The starting design is an 88-residue minibinder that lays its first two helices and the loop after them against the target, Archease from a Nitrososphaerales archaeon.

Starting design: QLTLAELIELYNEVLEGLDDKSRKELKERFKEFLKEMRKLKKGRSPKSPKPKPSTGKSYRRAYRAFIKIIKKMAKKFGVDIKDFIDIQ

Target: MSQVRYRMLEHMTDAYIEAYGRDLNEAYSNAAYALTDTVVDIEKVYTEFSKVIEVQGYDLLNLLYNWLEAVLLEMQVEQNVYRAFSTTVSKDDEQWVLRAECFGEKFLAEKHHPKVEVKAVTYHLMEVFQEGNRFVLRFLLDL

The binder's Leu4, Ile8, Tyr11 and Asn12, in helix 1, reach the target's Glu117, Gln76, Val77 and Gln79, respectively. Helix 2 runs along the target's Leu73 and forms salt bridges from Lys27 to target Glu78 and from Lys41 to target Asp142. The binder's loop meets the target's Tyr58, Leu61 and Tyr123. All structures and effects on binding here are computed from predicted interfaces, not measured.

The first mutant is K42W+K47V. The binder's Lys42 rests on target Tyr65 and shares a backbone hydrogen bond with target Tyr123, while Lys47 grazes target Tyr58 and Asp59. Computed binding is essentially unchanged, so the start remains the running best. Trp42 trades the old contacts for the target's Thr122 and Asp142, hydrogen bonding to the latter, and Val47 has no lasting partner. Gains and losses may cancel.

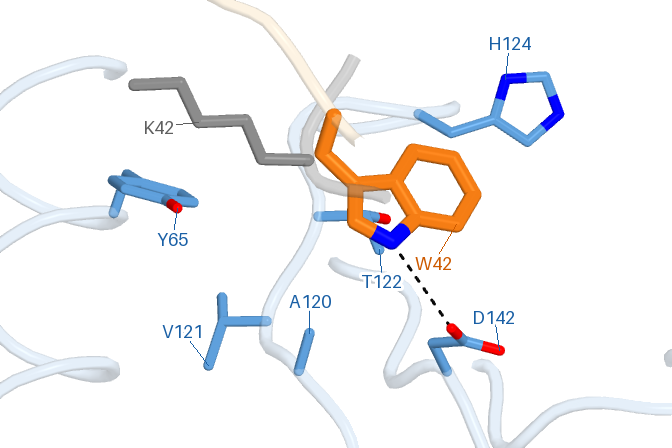
K42W near target Tyr65, Thr122 and Asp142, with the old side chain gray, the new one orange and target residues blue. Only one of the repeated predictions is pictured each time, with dashes for its possible hydrogen bonds; a bond that most other predictions lack is treated as absent in the text.

In M37E+K47M, the binder's Met37 only brushes target Lys119, and Lys47 again starts at the edge of target Tyr58 and Asp59. This mutant ranks far worse. Met47 settles on the target's Asp59 and Leu61, but Glu37 holds nothing, and binder Leu4, Ile8 and Lys41 all lose packing. A charge at 37 may unsettle the helices, though the pair cannot be separated.

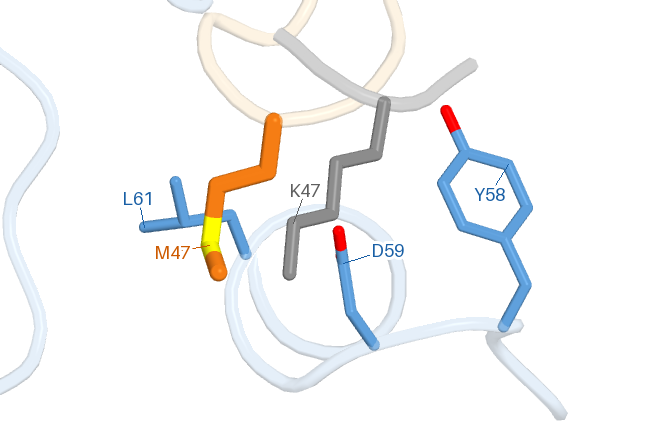
K47M beside target Tyr58, Asp59 and Leu61.

I8G+P46A changes the binder's Ile8, which lies against target Gln76, and Pro46, which lies against target Leu61. Computed binding goes down. Neither new residue keeps a contact, and the hydrogen bonds to target Tyr123 and Tyr58 disappear. Lost nonpolar surface and a more flexible backbone probably both matter.

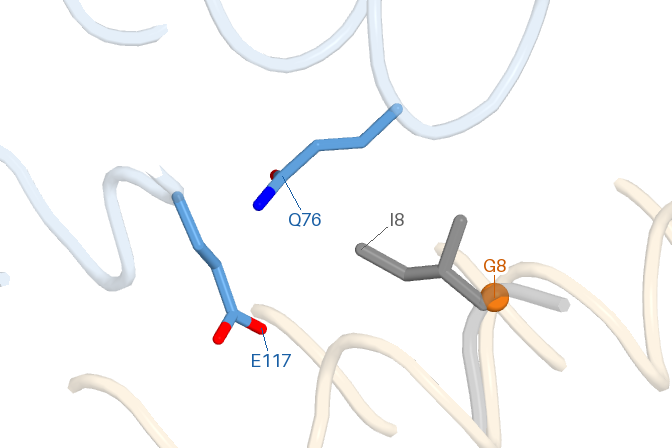
I8G near target Gln76 and Glu117.

Next comes L4I+L15V, where the binder's Leu4 touches target Glu117 and Lys119, and Leu15 skims target Gln79. The mutant underperforms in silico. Ile4 keeps only Lys119, and Val15 falls out of contact. Both new side chains branch close to the backbone, which may limit their reach and suit a helix less well.

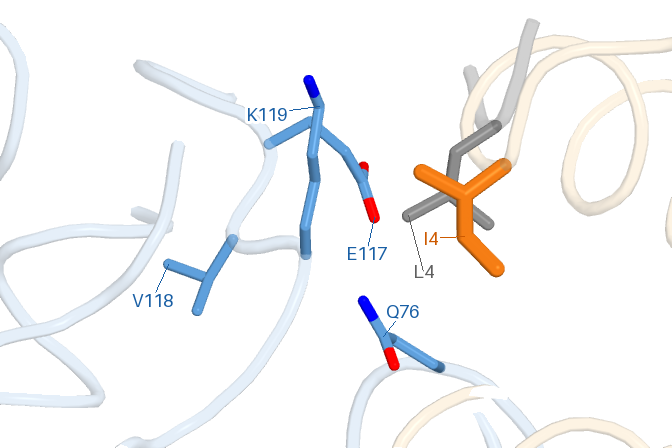
L4I with target Glu117, Val118 and Lys119.

Y11F+R44F alters the binder's Tyr11, which sits on target Val77 and hydrogen bonds to its backbone, and Arg44, which lightly touches target Tyr123. It ranks worse. Phe11 still covers Val77 and Phe44 leans on Tyr123, but the hydrogen bond is gone, as is the one from binder Asn12 to target Gln79. The tyrosine hydroxyl may help position helix 1, although it is not tested alone.

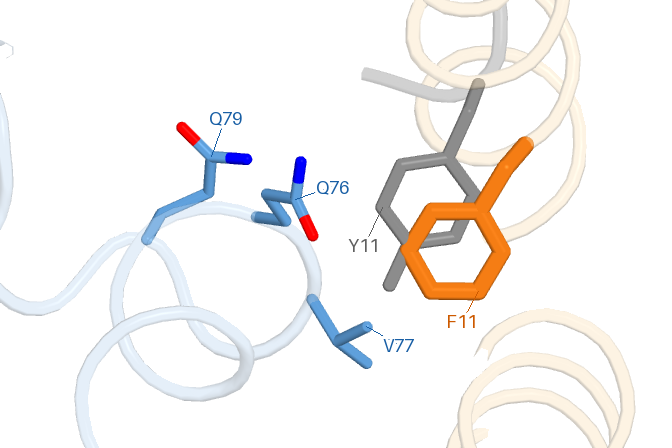
Y11F facing target Gln76, Val77 and Gln79.

K72R concerns the binder's helix 3, where Lys72 has no steady contact with the target. The ranking holds about level. Arg72 also stays clear, so this like-for-like swap probably goes unfelt at the interface.

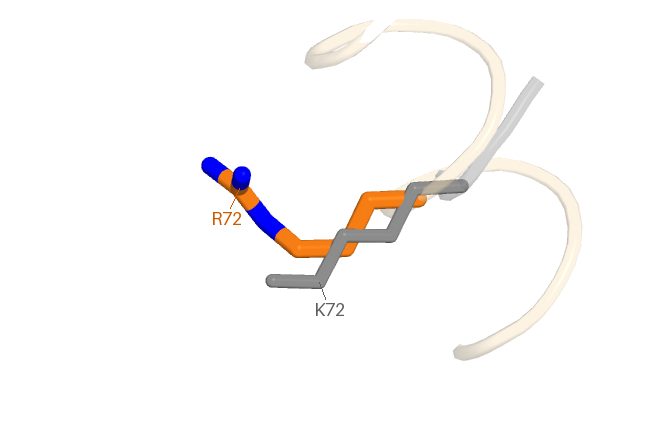
K72R, with no target residue near enough to draw.

With A5R, the residue replaced is the binder's Ala5, just within reach of target Glu117. Computed binding hardly moves. Arg5 gains a hydrogen bond involving backbone with Glu117, but such a bond at an exposed edge may only replace one to water.

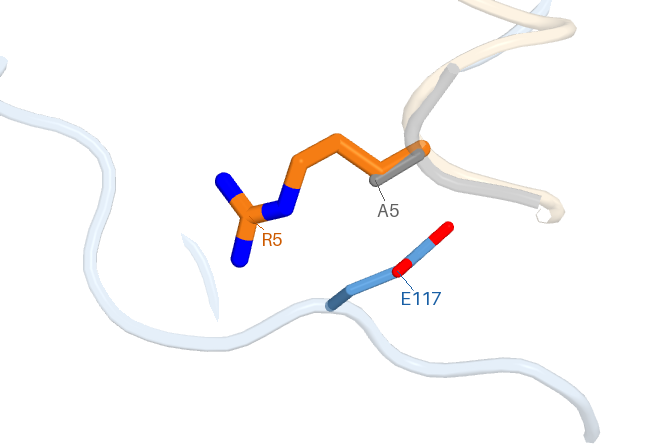
A5R next to target Glu117.

L34N edits the binder's Leu34, which nestles against target Leu73. Computed binding drops sharply. The mutant has no reliable predicted pose, so its contacts cannot be read. A small polar amide is probably a poor substitute where two leucines shield each other from water.

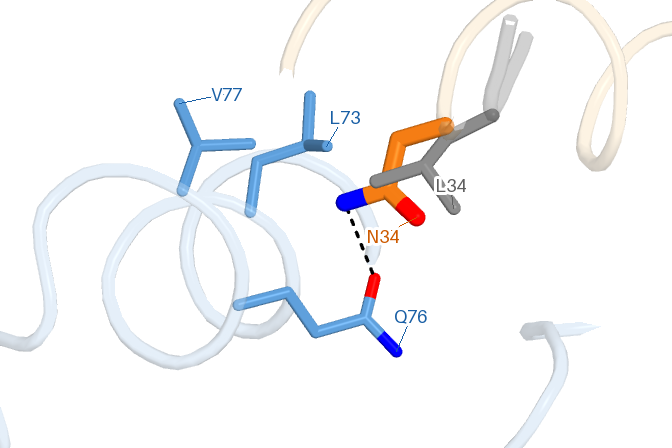
L34N with target Leu73, Gln76 and Val77.

One residue along, K35L replaces the binder's Lys35, which grazes target Glu69 and Leu73. This mutant ranks better and becomes the running best. Leu35 touches the same residues just as lightly. Elsewhere, binder Ile8 takes over target Glu117 from Leu4, and binder Lys41 leaves target Ala120. The contacts do not readily explain the gain, though leucine may steady helix 2 or suit the nonpolar surroundings of Leu73.

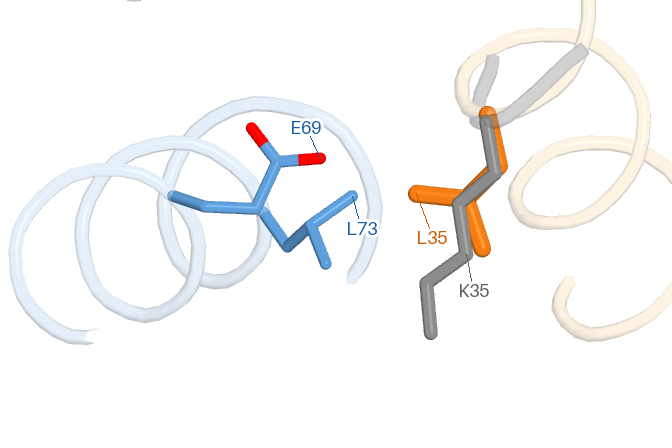
K35L beside target Glu69 and Leu73.

On the K35L background, R38H changes the binder's Arg38, which lies across target Leu72 and Ala120 and hydrogen bonds to target Gln76 and the backbone of target Lys119. It underperforms in silico by a wide margin. No dependable pose emerges. Histidine is likely too short to link the target's helix and strand as arginine does.

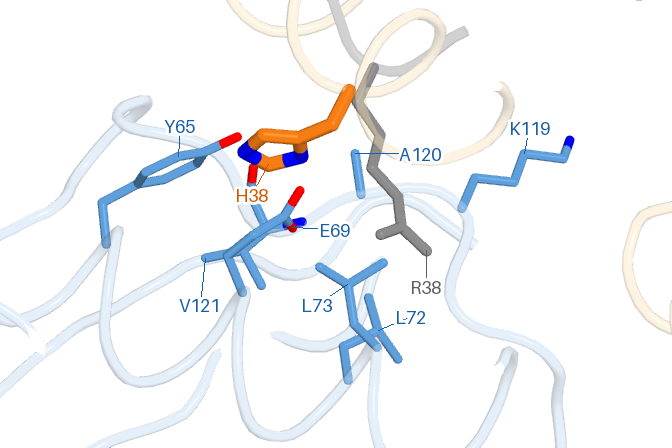
R38H laid onto the earlier design's pose, among target Leu72, Leu73, Lys119 and Ala120.

K76E reverses the charge of the binder's Lys76, a helix 3 residue that stays away from the target. The mutant ranks about the same. Glu76 finds no partner either, suggesting that charge here matters little.

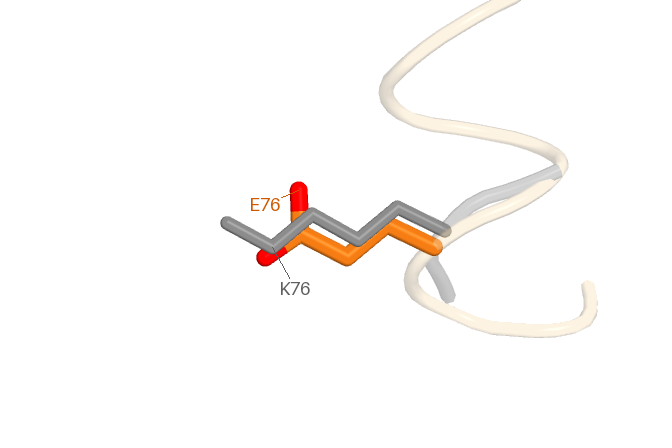
K76E, too far from the target for any of its residues to appear.

L4F+E13K pairs an edit at the binder's Leu4, now resting only on target Lys119, with one at Glu13, which has no stable target contact. Computed binding goes up, and both edits join K35L in the running best. Phe4 spreads over the target's Glu117, Val118 and Lys119, while Lys13 remains out of contact. The broad ring plausibly covers this stretch better than leucine or isoleucine, but a contribution from the charge reversal cannot be excluded.

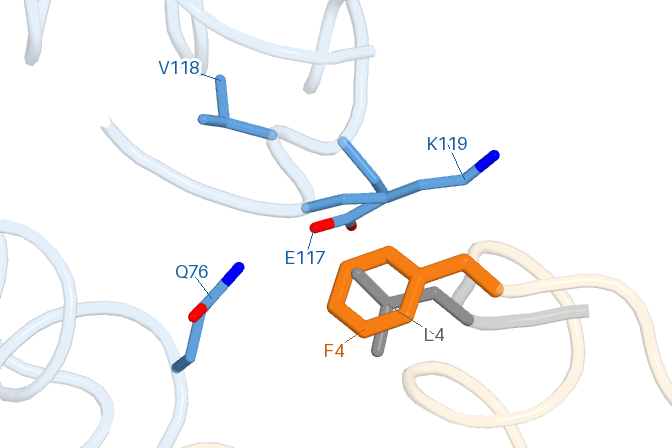
L4F against target Glu117, Val118 and Lys119.

In I8M+K42R, the binder's Ile8 starts out on target Gln76 and Glu117, and Lys42 on target Tyr65, with its backbone bonded to target Tyr123. The mutant performs on a par with the running best and is not kept. Met8 and Arg42 preserve these contacts, as might be expected when one nonpolar chain and one long basic chain give way to their own kind.

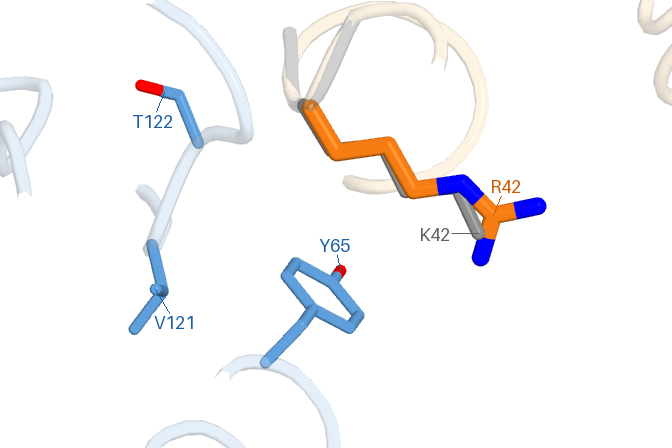
K42R near target Tyr65, Val121 and Thr122.

L35R returns to the binder's Leu35, on the fringe of target Glu69 and Leu73. It ranks worse. Arg35 makes no lasting contact despite the nearby glutamate, and binder Lys41 slips off target Lys119. Since leucine outranks both lysine and arginine, this spot seems to prefer a nonpolar side chain to a long positive one.

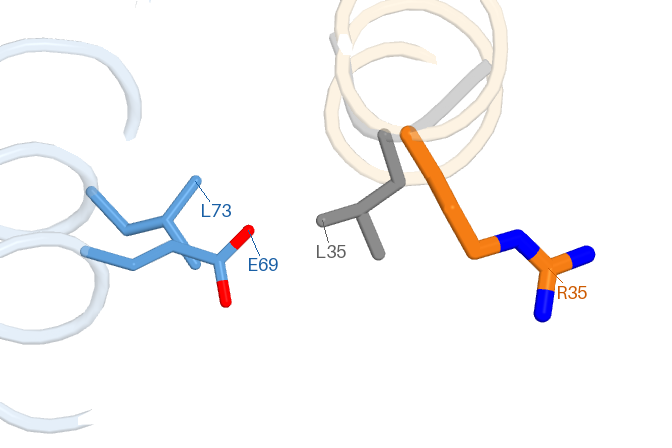
L35R beside target Glu69 and Leu73.

I8M+F30L again replaces the binder's Ile8, on target Gln76 and Glu117, along with Phe30, which brushes target Gln76 and Val77. Computed binding falls. Met8 keeps its partners and Leu30 now presses on Val77, while binder Lys41 loses target Lys119. Because I8M is tolerated alongside K42R, suspicion falls on F30L, perhaps because the ring supports the binder's own fold.

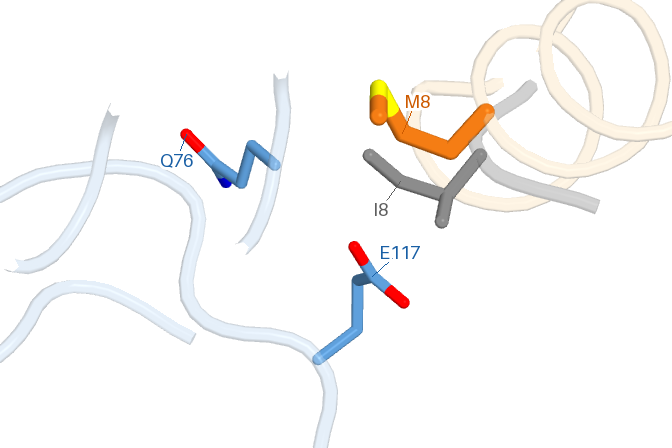
I8M with target Gln76 and Glu117.

R38T+D83P changes the binder's Arg38, with its hold on target Leu72, Gln76, Lys119 and Ala120, and Asp83, a loop residue away from the target. The mutant underperforms in silico. Thr38 retains only Ala120 and neither hydrogen bond, and Pro83 touches nothing on the target. As with histidine, lost reach at 38 is the likely cause, though the proline may play a part.

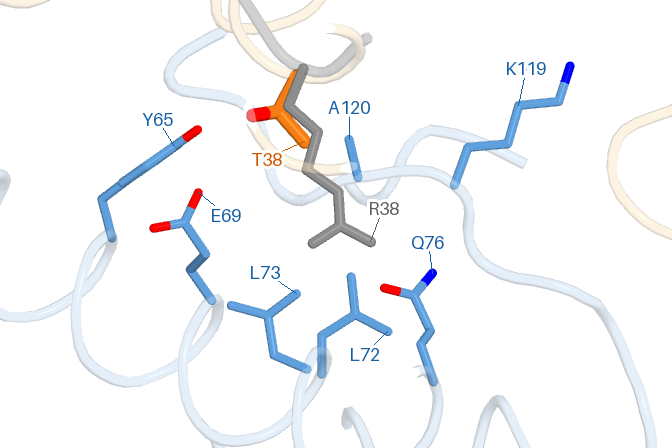
R38T among target Leu72, Gln76, Lys119 and Ala120.

The best design overall carries L4F+E13K+K35L. It ranks far better than the start, and its interface is predicted with confidence.

Final design: QLTFAELIELYNKVLEGLDDKSRKELKERFKEFLLEMRKLKKGRSPKSPKPKPSTGKSYRRAYRAFIKIIKKMAKKFGVDIKDFIDIQ

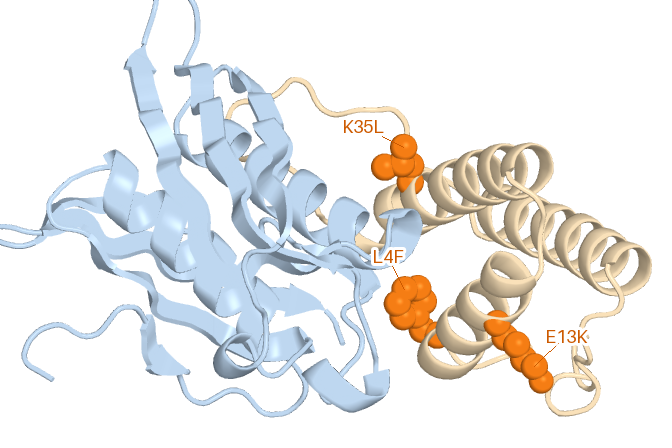
The final complex, with the target pale blue, the binder pale orange and the side chains that differ from the start as orange spheres.

For this target, the predictions favor a binder with leucine at 34 beside target Leu73, and arginine at 38, long enough to cross target Leu72 and Ala120 and hydrogen bond to Gln76 and the Lys119 backbone. They also favor leucine over a basic residue at 35. On evidence from paired edits, they lean toward an aromatic ring at 4 over target Glu117 to Lys119, a sizable nonpolar chain at 8 against target Gln76, and tyrosine at 11 on target Val77, with Phe30, Met37 and Pro46 left in place. The salt bridges from binder Lys27 and Lys41 persist in the final design but go untested. The predictions argue against a small polar residue at 34, shorter side chains at 38 and trimming the contact face of helix 1, and they show little reward for the edits tried in helix 3.